How does a binder grip a surface where charged and greasy side chains sit side by side? This site on a CAP domain-containing protein from Flavobacteriaceae mixes both along its helices, with polar loops at the edges. Covering the nonpolar patches is rewarding, but any charge buried along the way needs a partner. Every structure and effect described here is computed rather than measured.

Target: MASEITEDYTIDLNLAKETNWEMAEEITYYINQHRASVGLNPIVIDQQHASAYAVEHTKYMIAIENMNHDNFYYRQQALTYQGAQRVGENVAFGYQDGQSVVRAWLNSPSHKRNIEGDYTHSGFGIVQNSNGSYYFTQLFYKN

Starting nanobody: DVQLQASGGGSVQAGGSLRLSCVASQNIFRNAVMGWYRQVPGSQRERVALIITRIRNYAGSVEGRFTISRDNAKNSIYLQMNNLKPEDSAVYYCRAYDKEDYWGQGTQVTVSS

Modelled complex:
């Protein structure tokens, strides 16, 4: 399947409000516990641009019923234009709390590399599909 | 309750064009996932095109020929269908998803050789 992004639209920051913020805070807590245990600085939640882009991607994954990183280059470029130096992304499906998704990510070398990456902030898209299952996008960036 | 009204179907010769329209009865359009699906008798409904804010996704069979667009002021989406082929003949349905699924009634597209 092919996707494209129109360059003419500004992202709607109200998208960020659709994320499950309780779960985003839980995820951040466990990620920062892990980062502290390996001598890394904590990551701060970006409730605005990064979370709006993350929600946009999560809604895309829900619509096509598939986890993926489609259009990641676009999200990377969008955050870079906002001042980010580097961007990373973790996605997940089917977890019901933040602790379980962080455990799963830490058991995956590619996801763990993002959790341990040289980042300062992250945004979240955590949205349920019509069956009650959560899809997750975490966008990391260095400010 | 959201209602979707699809229009613009019809009969056309192969190689022709049609433009489908879908208007939603409420202003859920801004952040809803909206799209077009099609179904031929005896087959499952298949995704044709989706639009989510700025992201557009197309089935491979229509890429380069079909364009989905959105007009937030009119609470509408459109499907511009160019270079139509007999294989594009189907009932076309619009869909909106924002926690709940909403489907339009469908509009027939018939492409003759």
């Amino acid at each position: 399947m092919a996707s494209e992004i129109t360059e003419d639209y500004t992202i709607d920051l109200n998208l960020a409000k659709e994320t499950n913020w309780e779960m985003a805070e839980e995820i951040t807590y466990y990620i920062n516990q892990h980062r502290a245990s390996v001598g890394l600085n904590p990551i701060v939640i970006d409730q605005q641009h990064a979370s709006a882009y993350a929600v946009e991607h999560t809604k895309y994954m829900i619509a096509i019923e598939n986890m993926n990183h489609d259009n990641f280059y676009y999200r990377q470029q969008a955050l870079t234009y906002q001042g980010a130096q580097r961007v990373g992304e973790n996605v997940a499906f089917g977890y019901q709390d933040g602790q379980s998704v962080v455990r799963a990510w830490l058991n995956s070398p590619s996801h763990k590399r993002n959790i341990e990456g040289d980042y300062t902030h992250s945004g979240f898209g955590i949205v349920q599909n019509s069956n009650g299952s959560y899809y997750f996008t975490q966008l990391f960036y260095k400010n | 309750d959201v209602q979707l009204q699809a229009s613009g179907g019809g009969s056309v010769q192969a190689g022709g064009s049609l433009r489908l329209s879908c208007v939603a009865s409420q202003n859920i359009f801004r952040n809803a996932v909206m799209g077009w699906y099609r179904q031929v008798p005896g087959s499952q409904r298949e995704r044709v095109a989706l639009i989510i804010t700025r992201i557009r996704n197309y089935a491979g069979s229509v890429e380069g020929r079909f364009t989905i667009s959105r007009d937030n002021a009119k609470n509408s989406i459109y499907l511009q269908m160019n270079n139509l082929k007999p294989e594009d003949s189907a009932v076309y349905y619009c869909r909106a998803y924002d926690k709940e699924d909403y489907w339009g009634q469908g509009t027939q597209v018939t492409v003759s050789s």

Numbering runs sequentially along each chain, not by an antibody scheme. All mutations are in the nanobody, and each round is compared with the parent sequence, the best design up to that point.

Round 1 makes L50->G/I52->D/T53->S in CDR2. L50 rests on target A63 and I52 on target Y60, while T53 touches target L15 and hydrogen-bonds to target E56. What is the expected effect on binding?

Prediction: It is expected to diminish greatly, and no reliable pose emerges. Removing two hydrophobic side chains and placing an acid near target E56 could both be costly, though the mutations cannot be judged separately.

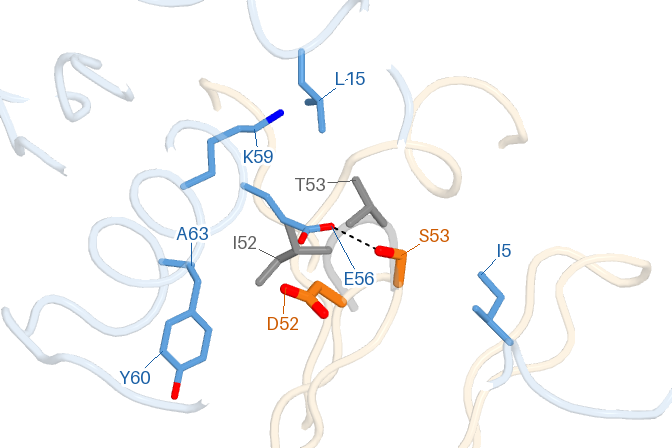
T53->S and I52->D are shown near target L15, E56 and Y60, with old side chains gray, new ones orange and target residues blue. Throughout, dashed lines are the polar contacts of just the one model drawn; the description keeps to bonds found in a majority of the models.

Round 2 makes Y58->S in CDR2. Y58 lies against target E4 and shares a backbone hydrogen bond with target A2. Is this likely to hurt the interaction?

Prediction: Yes, it likely hurts badly, leaving the complex without a dependable model. Serine can make the same backbone bond, so the loss probably involves the tyrosine side chain.

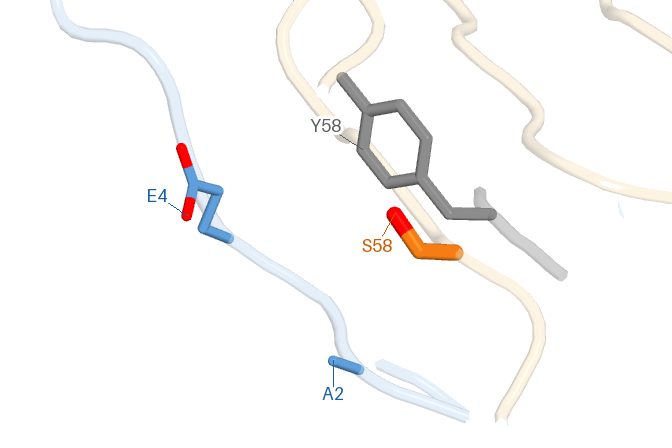
Y58->S is shown with target A2 and E4.

Round 3 makes N31->E in CDR1. N31 hydrogen-bonds to target D12, touches target L15 and bonds through its backbone to target K59. Would this variant beat the parent sequence?

Prediction: Probably not; it would fall far short, with no convincing placement on the target. Asparagine can donate a hydrogen bond to target D12, whereas glutamate would be expected to repel it.

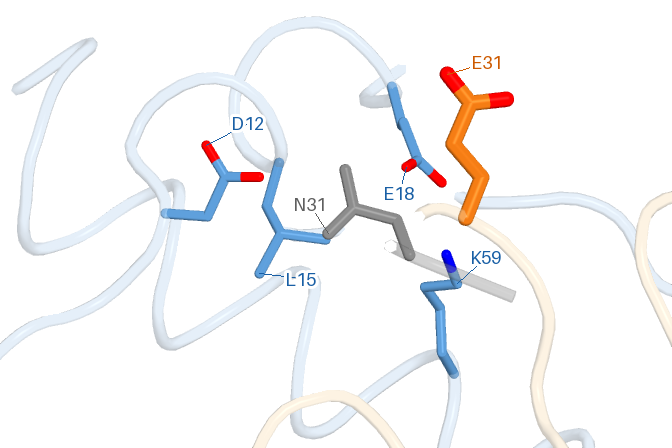
N31->E is shown with target D12, L15, E18 and K59.

Round 4 makes Y58->I, again replacing the tyrosine that meets target A2 and E4. Is this predicted to strengthen or weaken binding?

Prediction: It is predicted to weaken it sharply, and the pose is uncertain. Since isoleucine fares as poorly as serine, hydrophobicity alone seems insufficient here. The flat ring or its hydroxyl may matter.

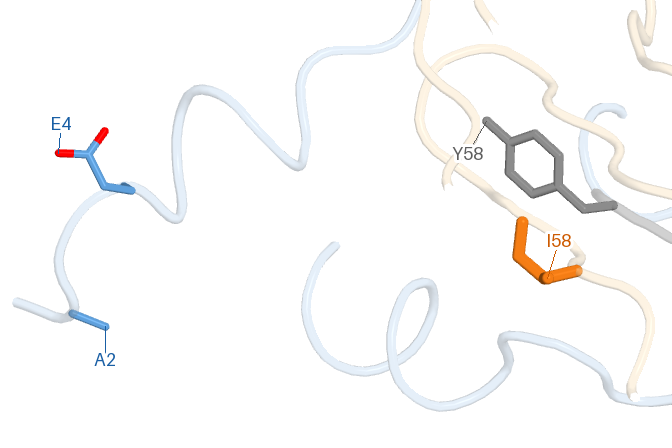
Y58->I is shown beside target A2 and E4.

Round 5 makes R54->Y/Y58->F in CDR2. R54 forms a salt bridge with target E56 and both leans on and hydrogen-bonds to target Y74, while Y58 meets target A2 and E4. Is this change neutral for binding?

Prediction: No, it is computed to be highly detrimental, with no trustworthy pose. Losing a positive charge beside an acidic surface is a plausible cause, but the missing hydroxyl at 58 could also contribute.

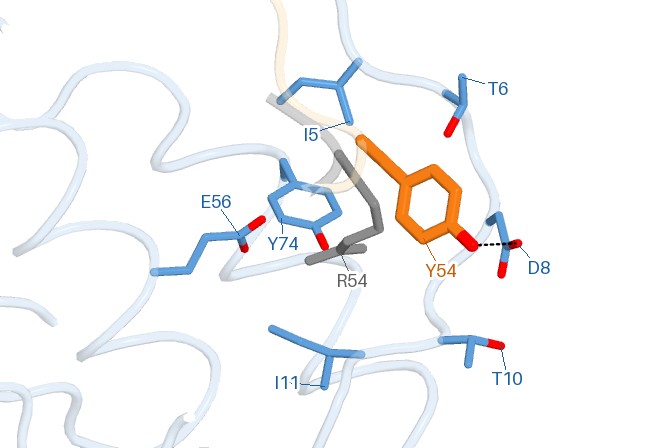
R54->Y is shown with target D8, T10, E56 and Y74.

Round 6 makes N31->G/R54->I. N31 contacts target D12, L15 and K59, and R54 engages target E56 and Y74. What should happen to binding?

Prediction: It is expected to diminish. G31 keeps only the backbone bond to target K59, and I54 merely grazes the target's N-terminal stretch and E56. I52 and I55 gain contacts with target E56 and N71 respectively, but L50 leaves target A63, and N57 and Y58 lose their bonds to target A2. The new packing apparently cannot repay these losses.

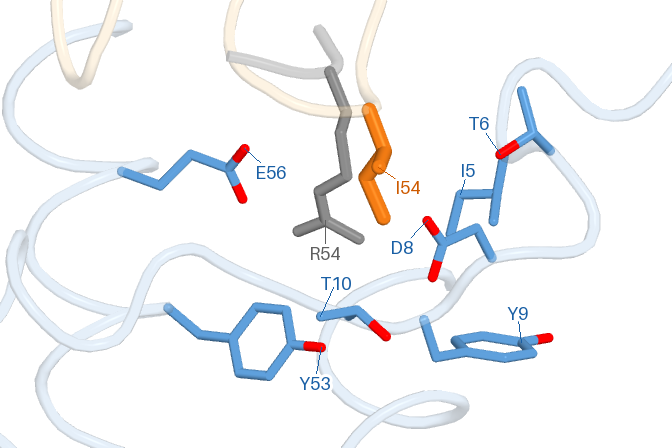
R54->I is shown with target T6, D8, T10 and E56.

Round 7 makes L50->F/N57->D in CDR2. L50 sits on target A63, while N57 hydrogen-bonds to target A2 and S3 and rests on target Y60. Is the interaction likely to suffer?

Prediction: Yes, probably severely, and no credible pose is found. Phenylalanine may crowd the target helix, and aspartate lacks asparagine's side-chain hydrogen-bond donor. Either could be responsible.

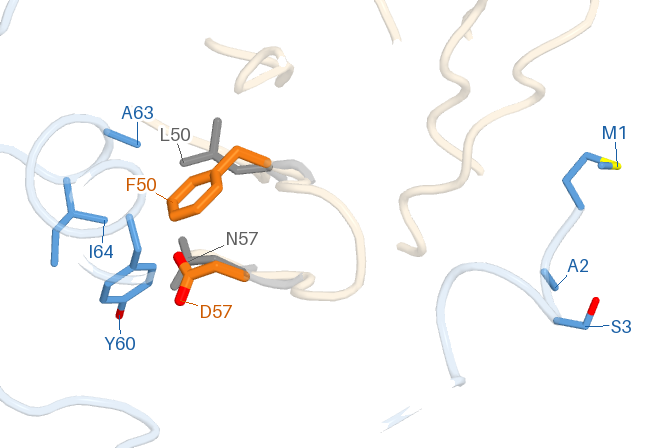
N57->D and L50->F are shown with target A2, S3, Y60 and A63.

Round 8 makes R54->K, replacing the arginine that pairs with target E56 and contacts target Y74. Would this variant outdo the parent sequence?

Prediction: Most likely, yes, and it becomes the new parent sequence. K54 gives up those contacts and only brushes target D8 and T10. I52 shifts from target Y60 to E56 and K59, while I55 trades target I5 and E56 for N71. Lysine may let the loop settle differently while keeping its charge, though the contacts do not clearly explain the gain.

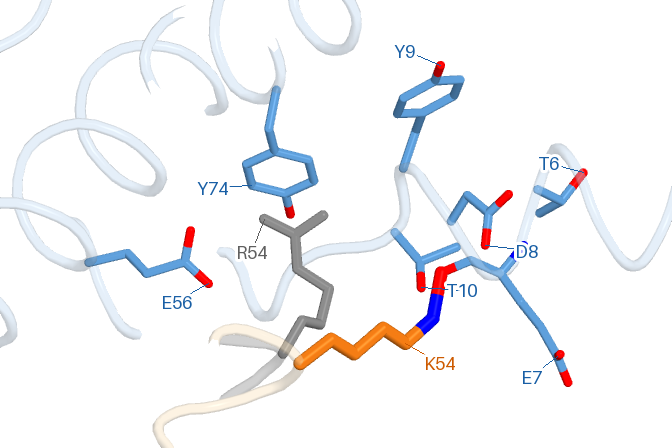
R54->K is shown with target D8, T10, E56 and Y74.

Round 9 makes I52->L. I52 now lies against target E56 and K59. Does predicted binding strengthen or weaken?

Prediction: It weakens greatly. L52 keeps target E56 but loses K59, and I55 regains contact with target E56. That is a small rearrangement for so large a drop. The branching of the side chain may matter in this setting.

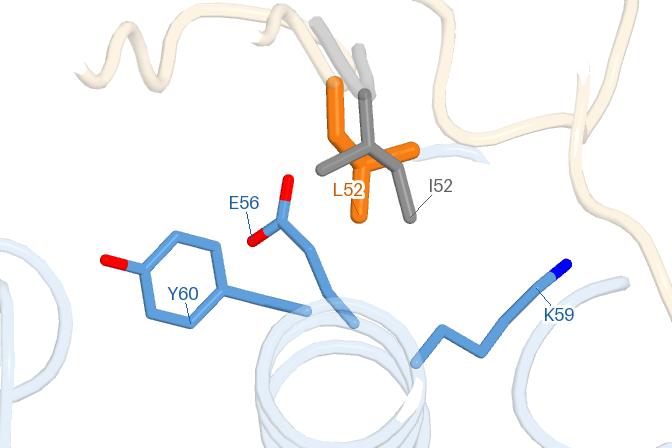
I52->L is shown with target E56, K59 and Y60.

Round 10 makes K54->F/N57->D/R95->M. K54 skims target D8 and T10, N57 now rests on and hydrogen-bonds to target Y60, and R95 in CDR3 only just reaches target A63. Is this combination neutral?

Prediction: No, it is modelled as very detrimental, and the nanobody finds no definite position. It removes two positive charges and adds a negative one near several target acids, a plausible but unisolated cause.

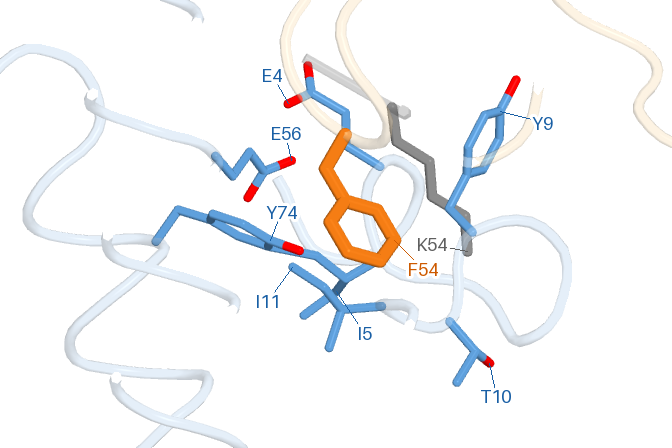
K54->F is shown with target E4, T10, E56 and Y74.

Round 11 makes I52->L/Y97->W/K99->G. I52 touches target E56 and K59. In CDR3, Y97 rests on target I62, and K99 has no lasting target contact. What effect on binding is expected?

Prediction: Binding is expected to improve, and all three mutations are carried forward. W97 covers target K59 as well as I62 and hydrogen-bonds to target S130, while G99 remains out of contact. L52 reaches target E56, K59 and Y60, and I55 swaps target N71 for E56. Because I52->L alone did badly, the CDR3 pair probably drives the gain. The broad indole with its NH donor is the visible candidate, but glycine could help by changing the loop's shape.

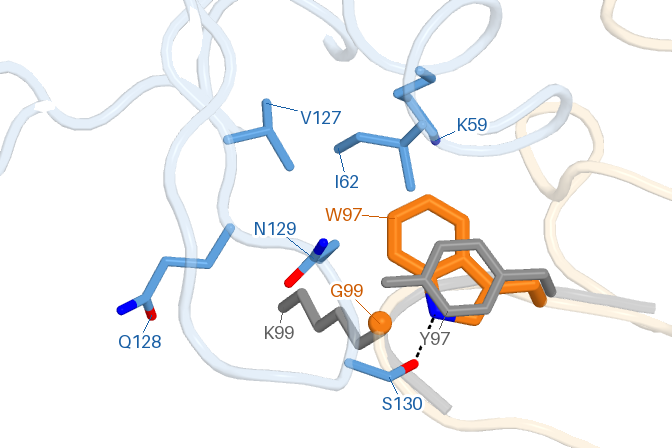
Y97->W and K99->G are shown with target K59, I62 and S130.

Round 12 makes L52->I/T53->N. L52 touches target E56, K59 and Y60, and T53 presses against and hydrogen-bonds to target E56. Is this likely to harm the interaction?

Prediction: No, it should help, and the variant becomes the parent sequence. I52 contacts target E56 and K59, N53 keeps the hydrogen bond to target E56, and I55 gains target N71 and Y74. The loop may be better seated. Restoring isoleucine agrees with round 9, but its share cannot be separated from asparagine's.

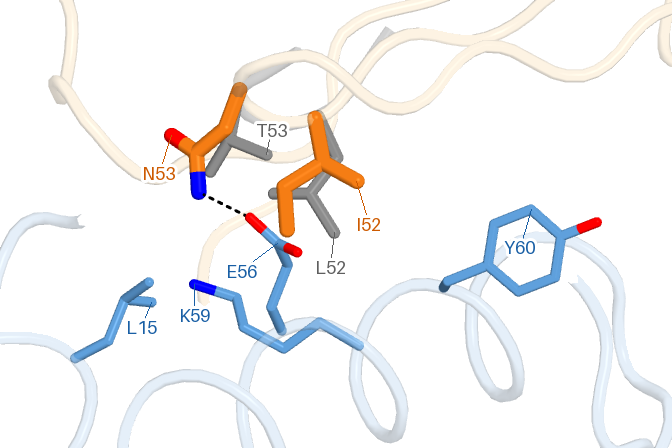
L52->I and T53->N are shown with target L15, E56, K59 and Y60.

Round 13 makes N53->S/W97->Y/D98->K. N53 bonds to target E56, and W97 contacts target K59, I62 and S130. D98 forms a salt bridge with target K59 but sits near the like charge of target E18. Would this variant beat the parent sequence?

Prediction: Probably not; it would fall far behind. S53 still bonds to target E56 and also nestles against it. Y97 keeps target I62 and bonds to the backbone of target Q128, but loses K59 and S130, while K98 finds no steady partner. Relief from target E18 seems not to compensate for releasing target K59 at two positions.

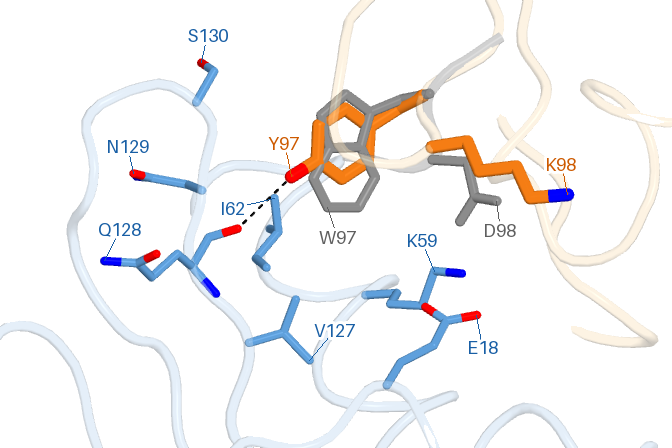
W97->Y and D98->K are shown with target E18, K59, I62, Q128 and S130.

Round 14 makes V33->L in CDR1. V33 fits against target K59 and A63. Is binding predicted to grow stronger or weaker?

Prediction: It is predicted to grow much weaker. L33 touches only target A63, and W97 loses its bond to target S130. The longer side chain probably fits this space poorly and disturbs the neighboring packing.

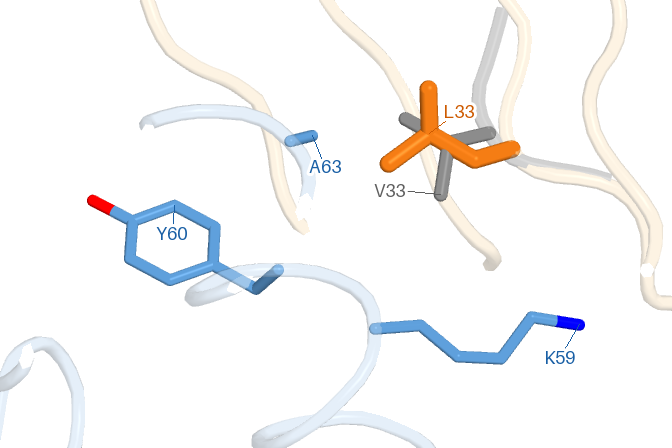
V33->L is shown with target K59, Y60 and A63.

Round 15 makes K54->L/W97->Y. In the current parent sequence, K54 lies against target D8, forms a salt bridge with it and bonds to the backbone of target T10. W97 contacts target K59, I62 and S130. Is this change neutral?

Prediction: No, it is computed to be detrimental. L54 still touches target D8 but cannot make either polar bond. Y97 again keeps target I62 and exchanges K59 and S130 for the backbone of Q128. Both losses may contribute.

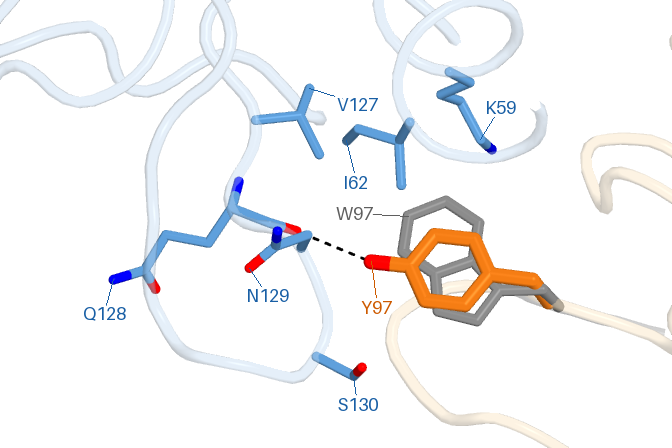
W97->Y is shown with target K59, I62, Q128 and S130.

Round 16 makes N31->T/I52->R/I55->F. N31 contacts target D12, L15 and K59, I52 meets target E56 and K59, and I55 sits among target Y60, N71 and Y74. What is the expected effect on binding?

Prediction: It is expected to diminish greatly, with no reliable pose. Arginine could clash with target K59, phenylalanine may be too bulky, and threonine may not reach target D12, but none is tested alone.

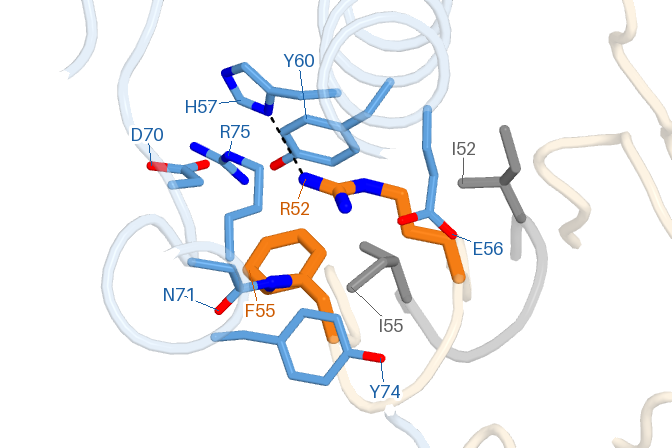
I52->R and I55->F are shown with target E56, Y60, N71 and Y74.

The best design is therefore that of round 12, which differs from the start by T53->N/R54->K/Y97->W/K99->G. Its interface is modelled with confidence, and its predicted binding is far better than the starting nanobody's.

Final nanobody: DVQLQASGGGSVQAGGSLRLSCVASQNIFRNAVMGWYRQVPGSQRERVALIINKIRNYAGSVEGRFTISRDNAKNSIYLQMNNLKPEDSAVYYCRAWDGEDYWGQGTQVTVSS

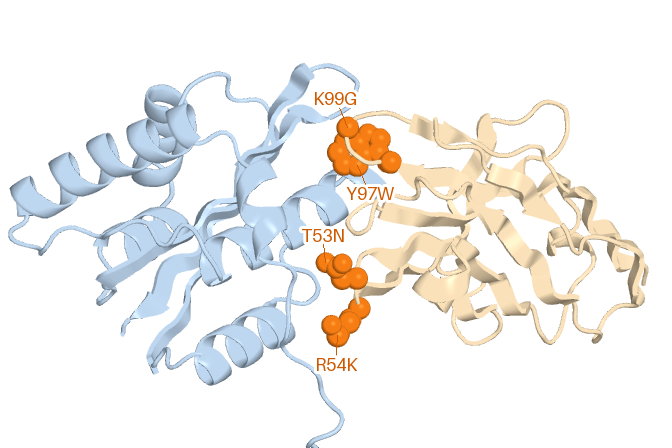
The whole final complex is shown with the target pale blue, the binder pale orange and the side chains that differ from the start as orange spheres.

The predictions favor closely fitted aliphatic side chains over the target's helical stretch from E56 to I64. Binder V33 covers target K59 and A63, L50 covers target Y60, A63 and I64, I52 covers target E56 and K59, and I55 lies among target Y60, N71 and Y74. Binder W97 extends this patch over target K59 and I62 and bonds to target S130, although its benefit is seen only alongside G99.

Around that core, the predictions favor hydrogen-bond donors and positive charges facing the target's acids: binder R30 and N31 at target D12, N53 at target E56, and K54 at target D8. Binder N57 bonds to target Y60, and D98 pairs with target K59 despite the nearby E18.

The clearest things to avoid, each tested alone, are glutamate at binder position 31, leucine at 33, and serine or isoleucine in place of Y58, along with leucine at 52, which is tolerated only in company with the CDR3 mutations. Combined mutations also argue, less firmly, against an uncharged residue at 54, aspartate at 57, lysine at 98, and added charge or bulk in the aliphatic core.